Designing an antibody Fv against a phage head-tail adapter protein

The starting design is an antibody Fv with these heavy-chain and light-chain sequences: VH: QVQLLQGGAGLLKPSETLSLTCAVYGGSVSDDDWSWIRQPPGKGLEWIGEIDDSGITNYNPSLESRISISVDTSKNQVFLRVRFVTAADTAVYFCSGPDEEEYLAPSDGIWGQGTMVTVSS VL: DIVMTQSPLSLPVTPGEPASISCRSSQSVRLFSELSALVWYLQKPGQAPHLLIYLEFWRASGVPGRFSGSGSGTDFTLKISRVEVEDVGVYYCMQELYLPYTFGQGTKLEIK

Its target is a phage head-tail adapter protein: MAGINRTKISEKLYKQLDKKGLLKEIKILRIGKNAYKEKLNDLYVCTVKGFYYRKETRINISATESATLNSNYSERVLIIYDEESKKIKQDDYFTLAETKYKIIDTGNAENIIYDMQLDRS

Co-folded model of the target and the binder:
Amino acid sequence: MAGINRTKISEKLYKQLDKKGLLKEIKILRIGKNAYKEKLNDLYVCTVKGFYYRKETRINISATESATLNSNYSERVLIIYDEESKKIKQDDYFTLAETKYKIIDTGNAENIIYDMQLDRS
Amino acid sequence: QVQLLQGGAGLLKPSETLSLTCAVYGGSVSDDDWSWIRQPPGKGLEWIGEIDDSGITNYNPSLESRISISVDTSKNQVFLRVRFVTAADTAVYFCSGPDEEEYLAPSDGIWGQGTMVTVSS
Amino acid sequence: DIVMTQSPLSLPVTPGEPASISCRSSQSVRLFSELSALVWYLQKPGQAPHLLIYLEFWRASGVPGRFSGSGSGTDFTLKISRVEVEDVGVYYCMQELYLPYTFGQGTKLEIK
């Protein structure tokens, strides 16, 4: 037996997300550029289902100086790794609930799930 | 809400077989994974094993040769058997499973009440 | 097996004061980039354990906001911002990434 339970935990997590209607459809776009790096029209990359979440970041800052900074959050999205989602690259973007997000880091977890770091535009 | 009600004999002699039941209410035993955990008096928790919704079992290697976990879909119950018990098997035994009302918890949130098992000399 | 080491093992606290419980795994239990398969349970006297926090930092339903979890893949912390009398019991961390799943030794929180 392999001793790693990552696939099973991931399947349970996605089953619960799907059951509770928490997976949202996400249309991934990419800024088109020519050989001179000039912007072109946005390119469609893929449509996937994902779960947006926020995680409190660990920052070693004095409690008196950083009460609000101890609540700083990383904005993230979980997307299952598959033939569609593997097309996604750093700097791709999407809109969710009227907010535009850029993918800073795909956060590929052993080709099972992306745990992507996001930035607001 | 799923509830777990435990049953089975609590006083055994060495070399006997421990048999415990866990009745599932408010859900189907065939829909989820179920676990057994034990706690010797005054000590910490030890994971015994699990059975998944496909009937596949995983056991703690420390007990693997002596245990079996099974389900009975007609009675909606989970079973634990521990063969050749000794005084070292004296513990409170818990069954556990997922809480489907928790958002993303792949972790067991529903626990039975516990069954005290004493192995005498 | 993954060894989960808790400290302190005994934690007397005055009500209203903060508390912090540490849990260290012998190897990474990181499930995804920012999520770890690390769980916190509270076992109140005479009861079964109940789920406090899963996936390192997500509070279970009904758990008061004074409880928070954090970590770094091998080092995890449960914090209680203001201890209340009903918080007494034994706190366990558990990893569920590698079989067999393993618990920490427990931290007994008690009122001084």

All structures and effects described here come from computer prediction, not measurement. Residues are numbered sequentially along each chain, and those without a chain label in the captions belong to the target.

Light-chain CDR-L1 spans the target's helix at R6, I9 and L13 and its strands around D115. Light-chain CDR-L2 lays aromatic rings against target F51 and Y53, while CDR-L3 follows the target's N-terminus. Acidic heavy-chain residues pair with target K8, K12, K15 and K19, and CDR-H3 covers a hydrophobic patch around target L13 and L17. Each variant is made from the best design so far and compared with it.

1. What happens with light-chain L31E + E34W? Prediction: affinity falls, and the starting design stays. In CDR-L1, L31 rests against target R6 and I9, while E34 forms a salt bridge with target K55. The variant cannot be placed reliably, so its contacts are unknown. A charge beside target I9 or a bulky ring near target R76 could be responsible.

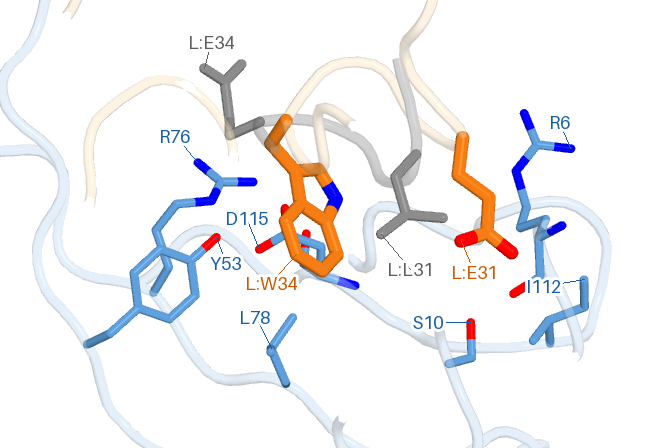
Light-chain L31E + E34W, laid onto the earlier pose near R6, Y53, R76 and D115, with old side chains gray, new ones orange and target residues blue. Only one of the repeated predictions is pictured each time, with dashes for its possible hydrogen bonds; the text follows the consensus of the predictions, so the two can differ.

2. How does light-chain S33K + Y101H fare? Prediction: the variant comes out ahead, and both edits are kept. In CDR-L1, S33 simply lies against target D115. Lysine preserves that contact, adds a backbone hydrogen bond there and reaches target D105 for a salt bridge. In CDR-L3, H101 only grazes target N5, to which tyrosine was hydrogen-bonded. A positive charge near two aspartates is the likelier benefit, although neither edit is tested alone.

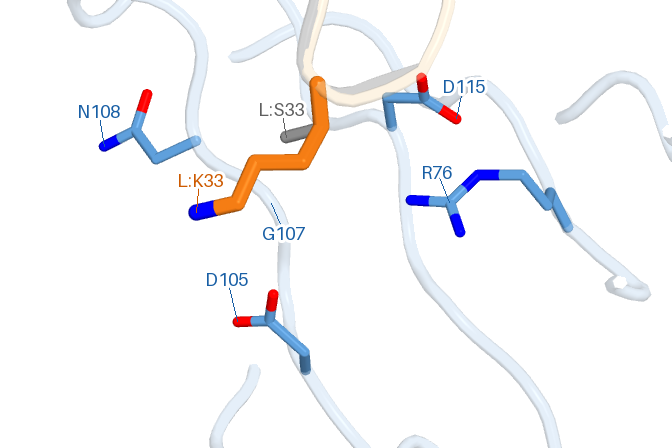
Light-chain S33K with R76, D105, G107 and D115.

3. What does light-chain E34Q + L97E do? Prediction: the calculation disfavors it. Q34 retains the backbone hydrogen bonds to target K55 and D115 but has no salt bridge. In CDR-L3, E97 gains a salt bridge to target R6, giving up leucine's contact with target I4 and its backbone pairing with target N5. Heavy-chain P106 also leaves target I9. The new charge pair may not repay the looser fit along the N-terminus.

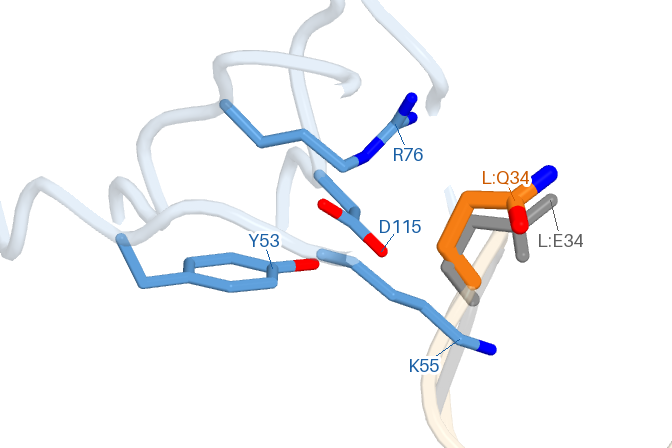
Light-chain E34Q with Y53, K55, R76 and D115.

4. What follows from light-chain L31A + L99V? Prediction: a loss of affinity. A31 still makes the backbone hydrogen bond to target R6, but its methyl group no longer nestles against that residue or target I9. In CDR-L3, V99 pairs with the backbone of target G3 just as leucine does. The lost packing at position 31 seems the likelier cost, despite new contacts elsewhere, including light-chain F32 against target I9.

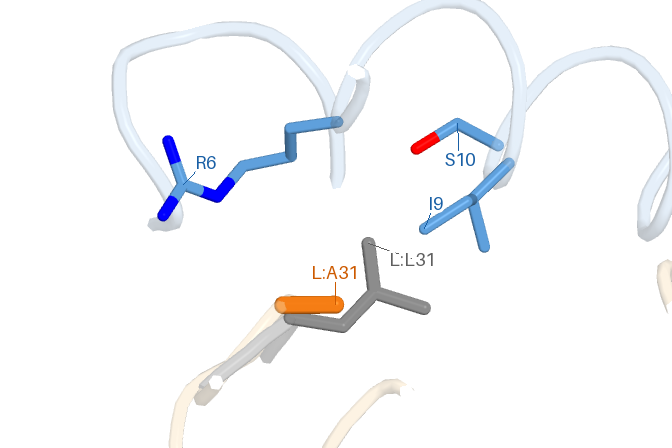
Light-chain L31A with R6, I9 and S10.

5. How does light-chain L31Q + L97N compare? Prediction: it comes out behind. Q31 reaches target I9 and keeps the backbone hydrogen bond to target R6, but stops packing against that arginine. N97 only brushes target I4 and R6 and loses the backbone pairing with target N5. Heavy-chain CDR-H3 also exchanges several packing contacts for polar ones. The two leucines plausibly suit the hydrocarbon stem of target R6 better than amides do.

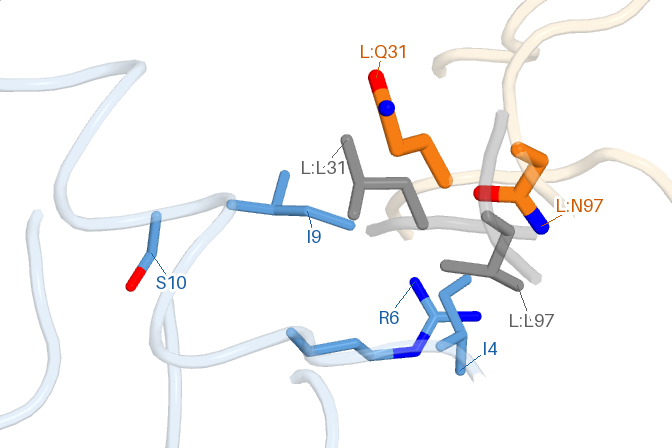
Light-chain L31Q + L97N with I4, R6, I9 and S10.

6. What is the effect of light-chain L31Y + W58Y? Prediction: affinity falls. Y31 touches target I9 but holds target R6 only through the backbone hydrogen bond. In CDR-L2, W58 covers target F51 and Y53, whereas the smaller Y58 finds no lasting contact. The salt bridge from light-chain K33 to target D105 also disappears. Any of these losses could contribute.

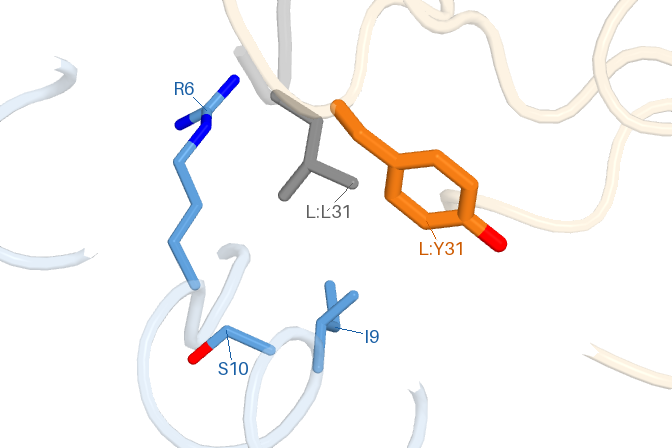
Light-chain L31Y with R6, I9 and S10.

7. What happens with heavy-chain E100D + light-chain F32S? Prediction: affinity is about level, and the edits are not kept. In CDR-H3, D100 retains the backbone hydrogen bond to target K20 and adds a salt bridge to target K19. In CDR-L1, S32 gives up the ring's contacts with target S10, L13 and I113, but stays against target D115 and hydrogen-bonds to it. Polar gains may offset the lost hydrophobic surface.

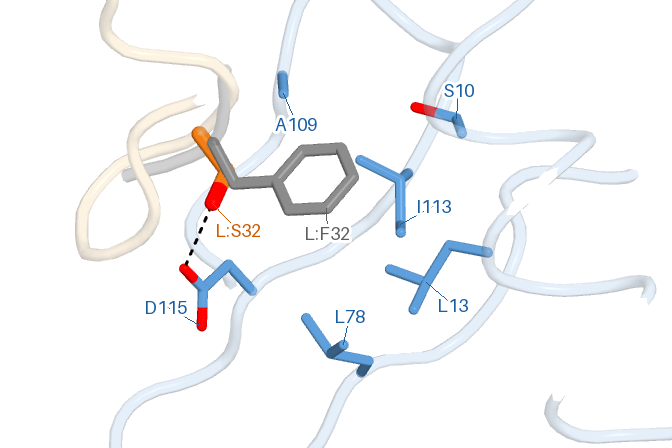
Light-chain F32S with S10, L13, I113 and D115.

8. How does heavy-chain D53S + light-chain R30Q fare? Prediction: little changes, and the best design so far stands. In CDR-H2, serine drops the salt bridge to target K15, while heavy-chain E100 picks one up with target K19, perhaps in compensation. In CDR-L1, Q30 makes the same backbone hydrogen bond to target R6 as arginine, suggesting that this contact needs no positive charge.

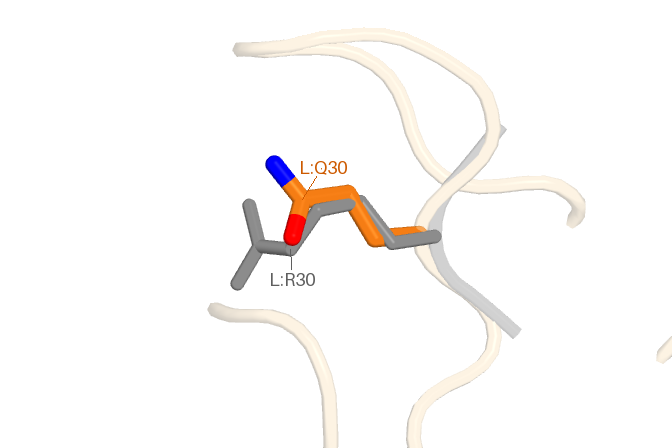
Light-chain R30Q, with no target residue near enough to be drawn.

9. What does heavy-chain D52L + light-chain K33Y do? Prediction: the variant is disfavored. In CDR-H2, L52 scarcely reaches target K8, which aspartate held in a salt bridge. Light-chain Y33 lies against target G107 and keeps the backbone hydrogen bond to target D115, but loses the salt bridge to target D105. Removing two charge pairs probably explains the result, though their shares cannot be separated and light-chain CDR-L3 contacts shift too.

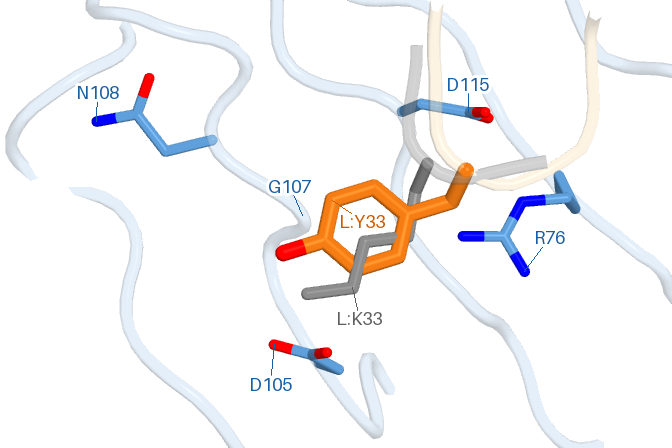
Light-chain K33Y with R76, D105, G107 and D115.

10. What follows from heavy-chain Y103I + light-chain E96Y? Prediction: affinity rises, and both edits are carried forward. In CDR-H3, tyrosine touches target K20 and L22, and isoleucine keeps only the latter. In CDR-L3, E96 hardly meets target N5 and I9, whereas Y96 settles against I9, even as heavy-chain P106 loses its contacts with target I9 and K12. Both new side chains are less polar and face aliphatic residues, so either may help.

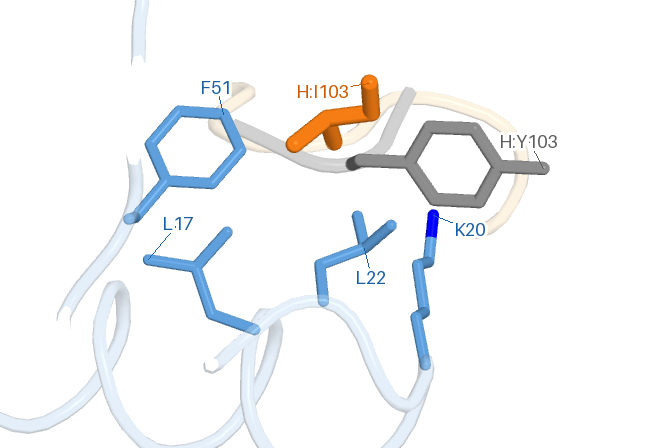
Heavy-chain Y103I with L17, K20, L22 and F51.

11. How does heavy-chain D99Q + light-chain Y98I compare? Prediction: it comes out behind the best design so far. Position 99 in CDR-H3 has no lasting target contact with either side chain. In CDR-L3, I98 touches target A2 in place of tyrosine's partner, target I4. That shift may be costly, or heavy-chain D99 may matter indirectly through its charge or the shape of its loop.

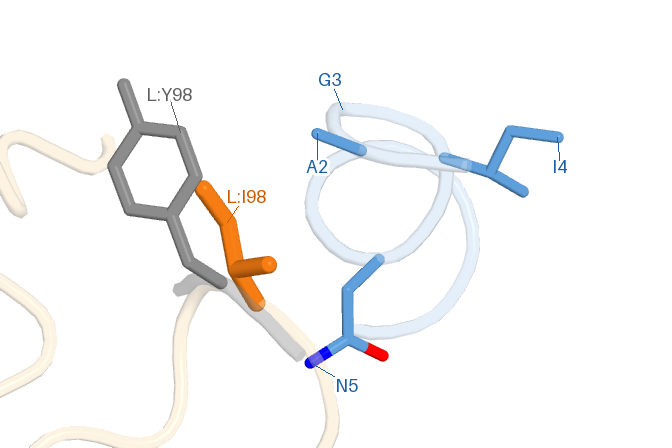
Light-chain Y98I with A2, G3, I4 and N5.

12. What is the effect of heavy-chain E100N + light-chain E34D? Prediction: affinity is essentially unchanged, so neither edit is adopted. Heavy-chain N100 preserves the backbone hydrogen bond to target K20. Light-chain D34 keeps glutamate's contacts and now forms salt bridges with both target K55 and R76. However, light-chain K33 loses its backbone hydrogen bond to target D115, and light-chain L35 leaves target L78. These changes may cancel.

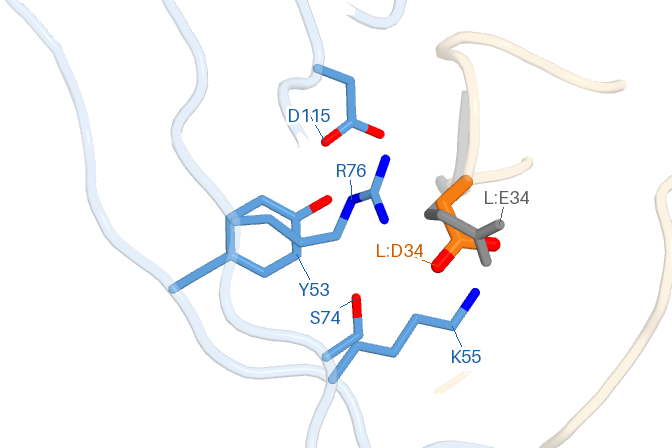
Light-chain E34D with Y53, K55, R76 and D115.

13. What happens with heavy-chain D99F + light-chain Y98W? Prediction: a loss of affinity. Heavy-chain F99, like aspartate, makes no persistent target contact. Light-chain W98 keeps target I4 and adds target G3, but light-chain L31 stops packing against target R6, and light-chain Y96 against target I9. The larger ring may disturb its neighbors, or removing heavy-chain D99 may be the cost shared with variant 11.

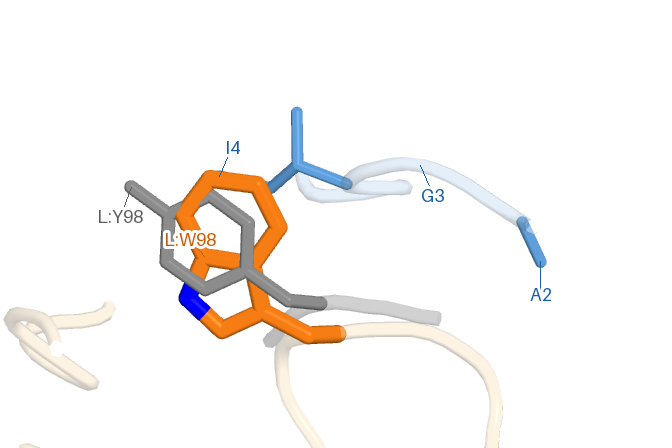
Light-chain Y98W with A2, G3 and I4.

14. How does heavy-chain A105P + light-chain E34A fare? Prediction: the calculation favors it, and both edits are kept. In CDR-H3, alanine skims target Q16, and proline has no lasting contact. Light-chain A34 loses the salt bridge to target K55 yet retains the backbone hydrogen bonds to target K55 and D115 and the packing against target R76. New backbone hydrogen bonds join heavy-chain E100 to target Q16 and light-chain Y96 to target N5. The edited residues' own contacts do not explain the gain, though proline may steady its loop.

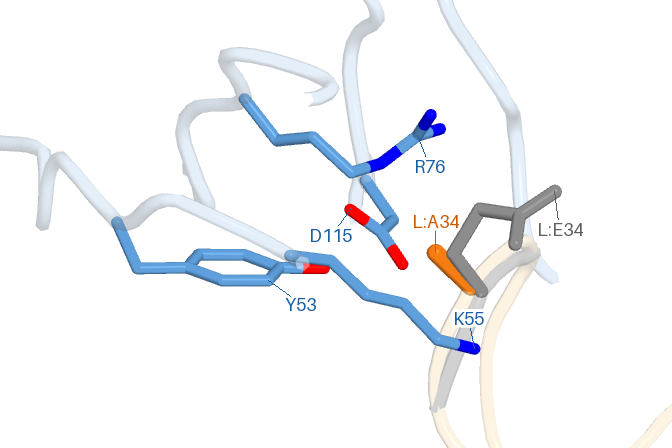
Light-chain E34A with Y53, K55, R76 and D115.

Variant 14 is the best overall, with a large predicted gain over the start. It carries heavy-chain Y103I + A105P and light-chain S33K + E34A + E96Y + Y101H.

Its sequences are: VH: QVQLLQGGAGLLKPSETLSLTCAVYGGSVSDDDWSWIRQPPGKGLEWIGEIDDSGITNYNPSLESRISISVDTSKNQVFLRVRFVTAADTAVYFCSGPDEEEILPPSDGIWGQGTMVTVSS VL: DIVMTQSPLSLPVTPGEPASISCRSSQSVRLFKALSALVWYLQKPGQAPHLLIYLEFWRASGVPGRFSGSGSGTDFTLKISRVEVEDVGVYYCMQYLYLPHTFGQGTKLEIK

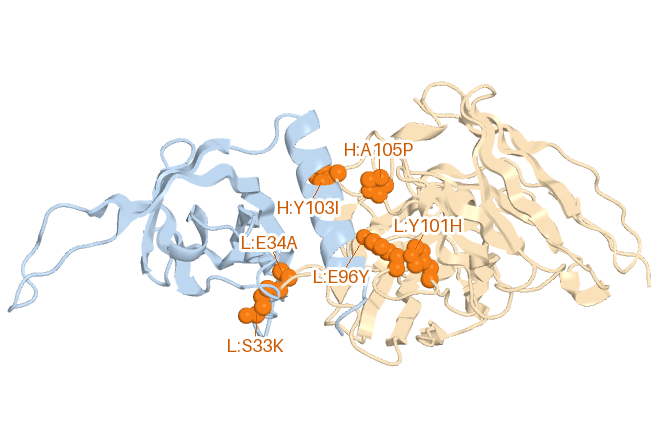
The whole final complex, with the target pale blue, the binder pale orange and side chains that differ from the start as orange spheres.

Against this target, the predictions favor an interface carried largely by the light chain. They favor leucines at light-chain 31 and 97 against target R6, lysine at light-chain 33 beside target D105 and D115, and tryptophan at light-chain 58 over target F51 and Y53. The best design also sets light-chain Y96 against target I9 and heavy-chain I103 against target L22 and F51, while heavy-chain D52 and D33 meet target K8 and K12. Light-chain 34 can be small and uncharged, since alanine preserves its backbone hydrogen bonds. Light-chain 30 and 32 and heavy-chain 53 and 100 appear tolerant of the replacements tried.

The predictions disfavor variants that replace either leucine, shrink light-chain W58, remove the charge pairs at heavy-chain 52 and light-chain 33 together, or change heavy-chain D99 along with light-chain Y98. Because every edit is tested with a partner, each single-position preference remains an inference.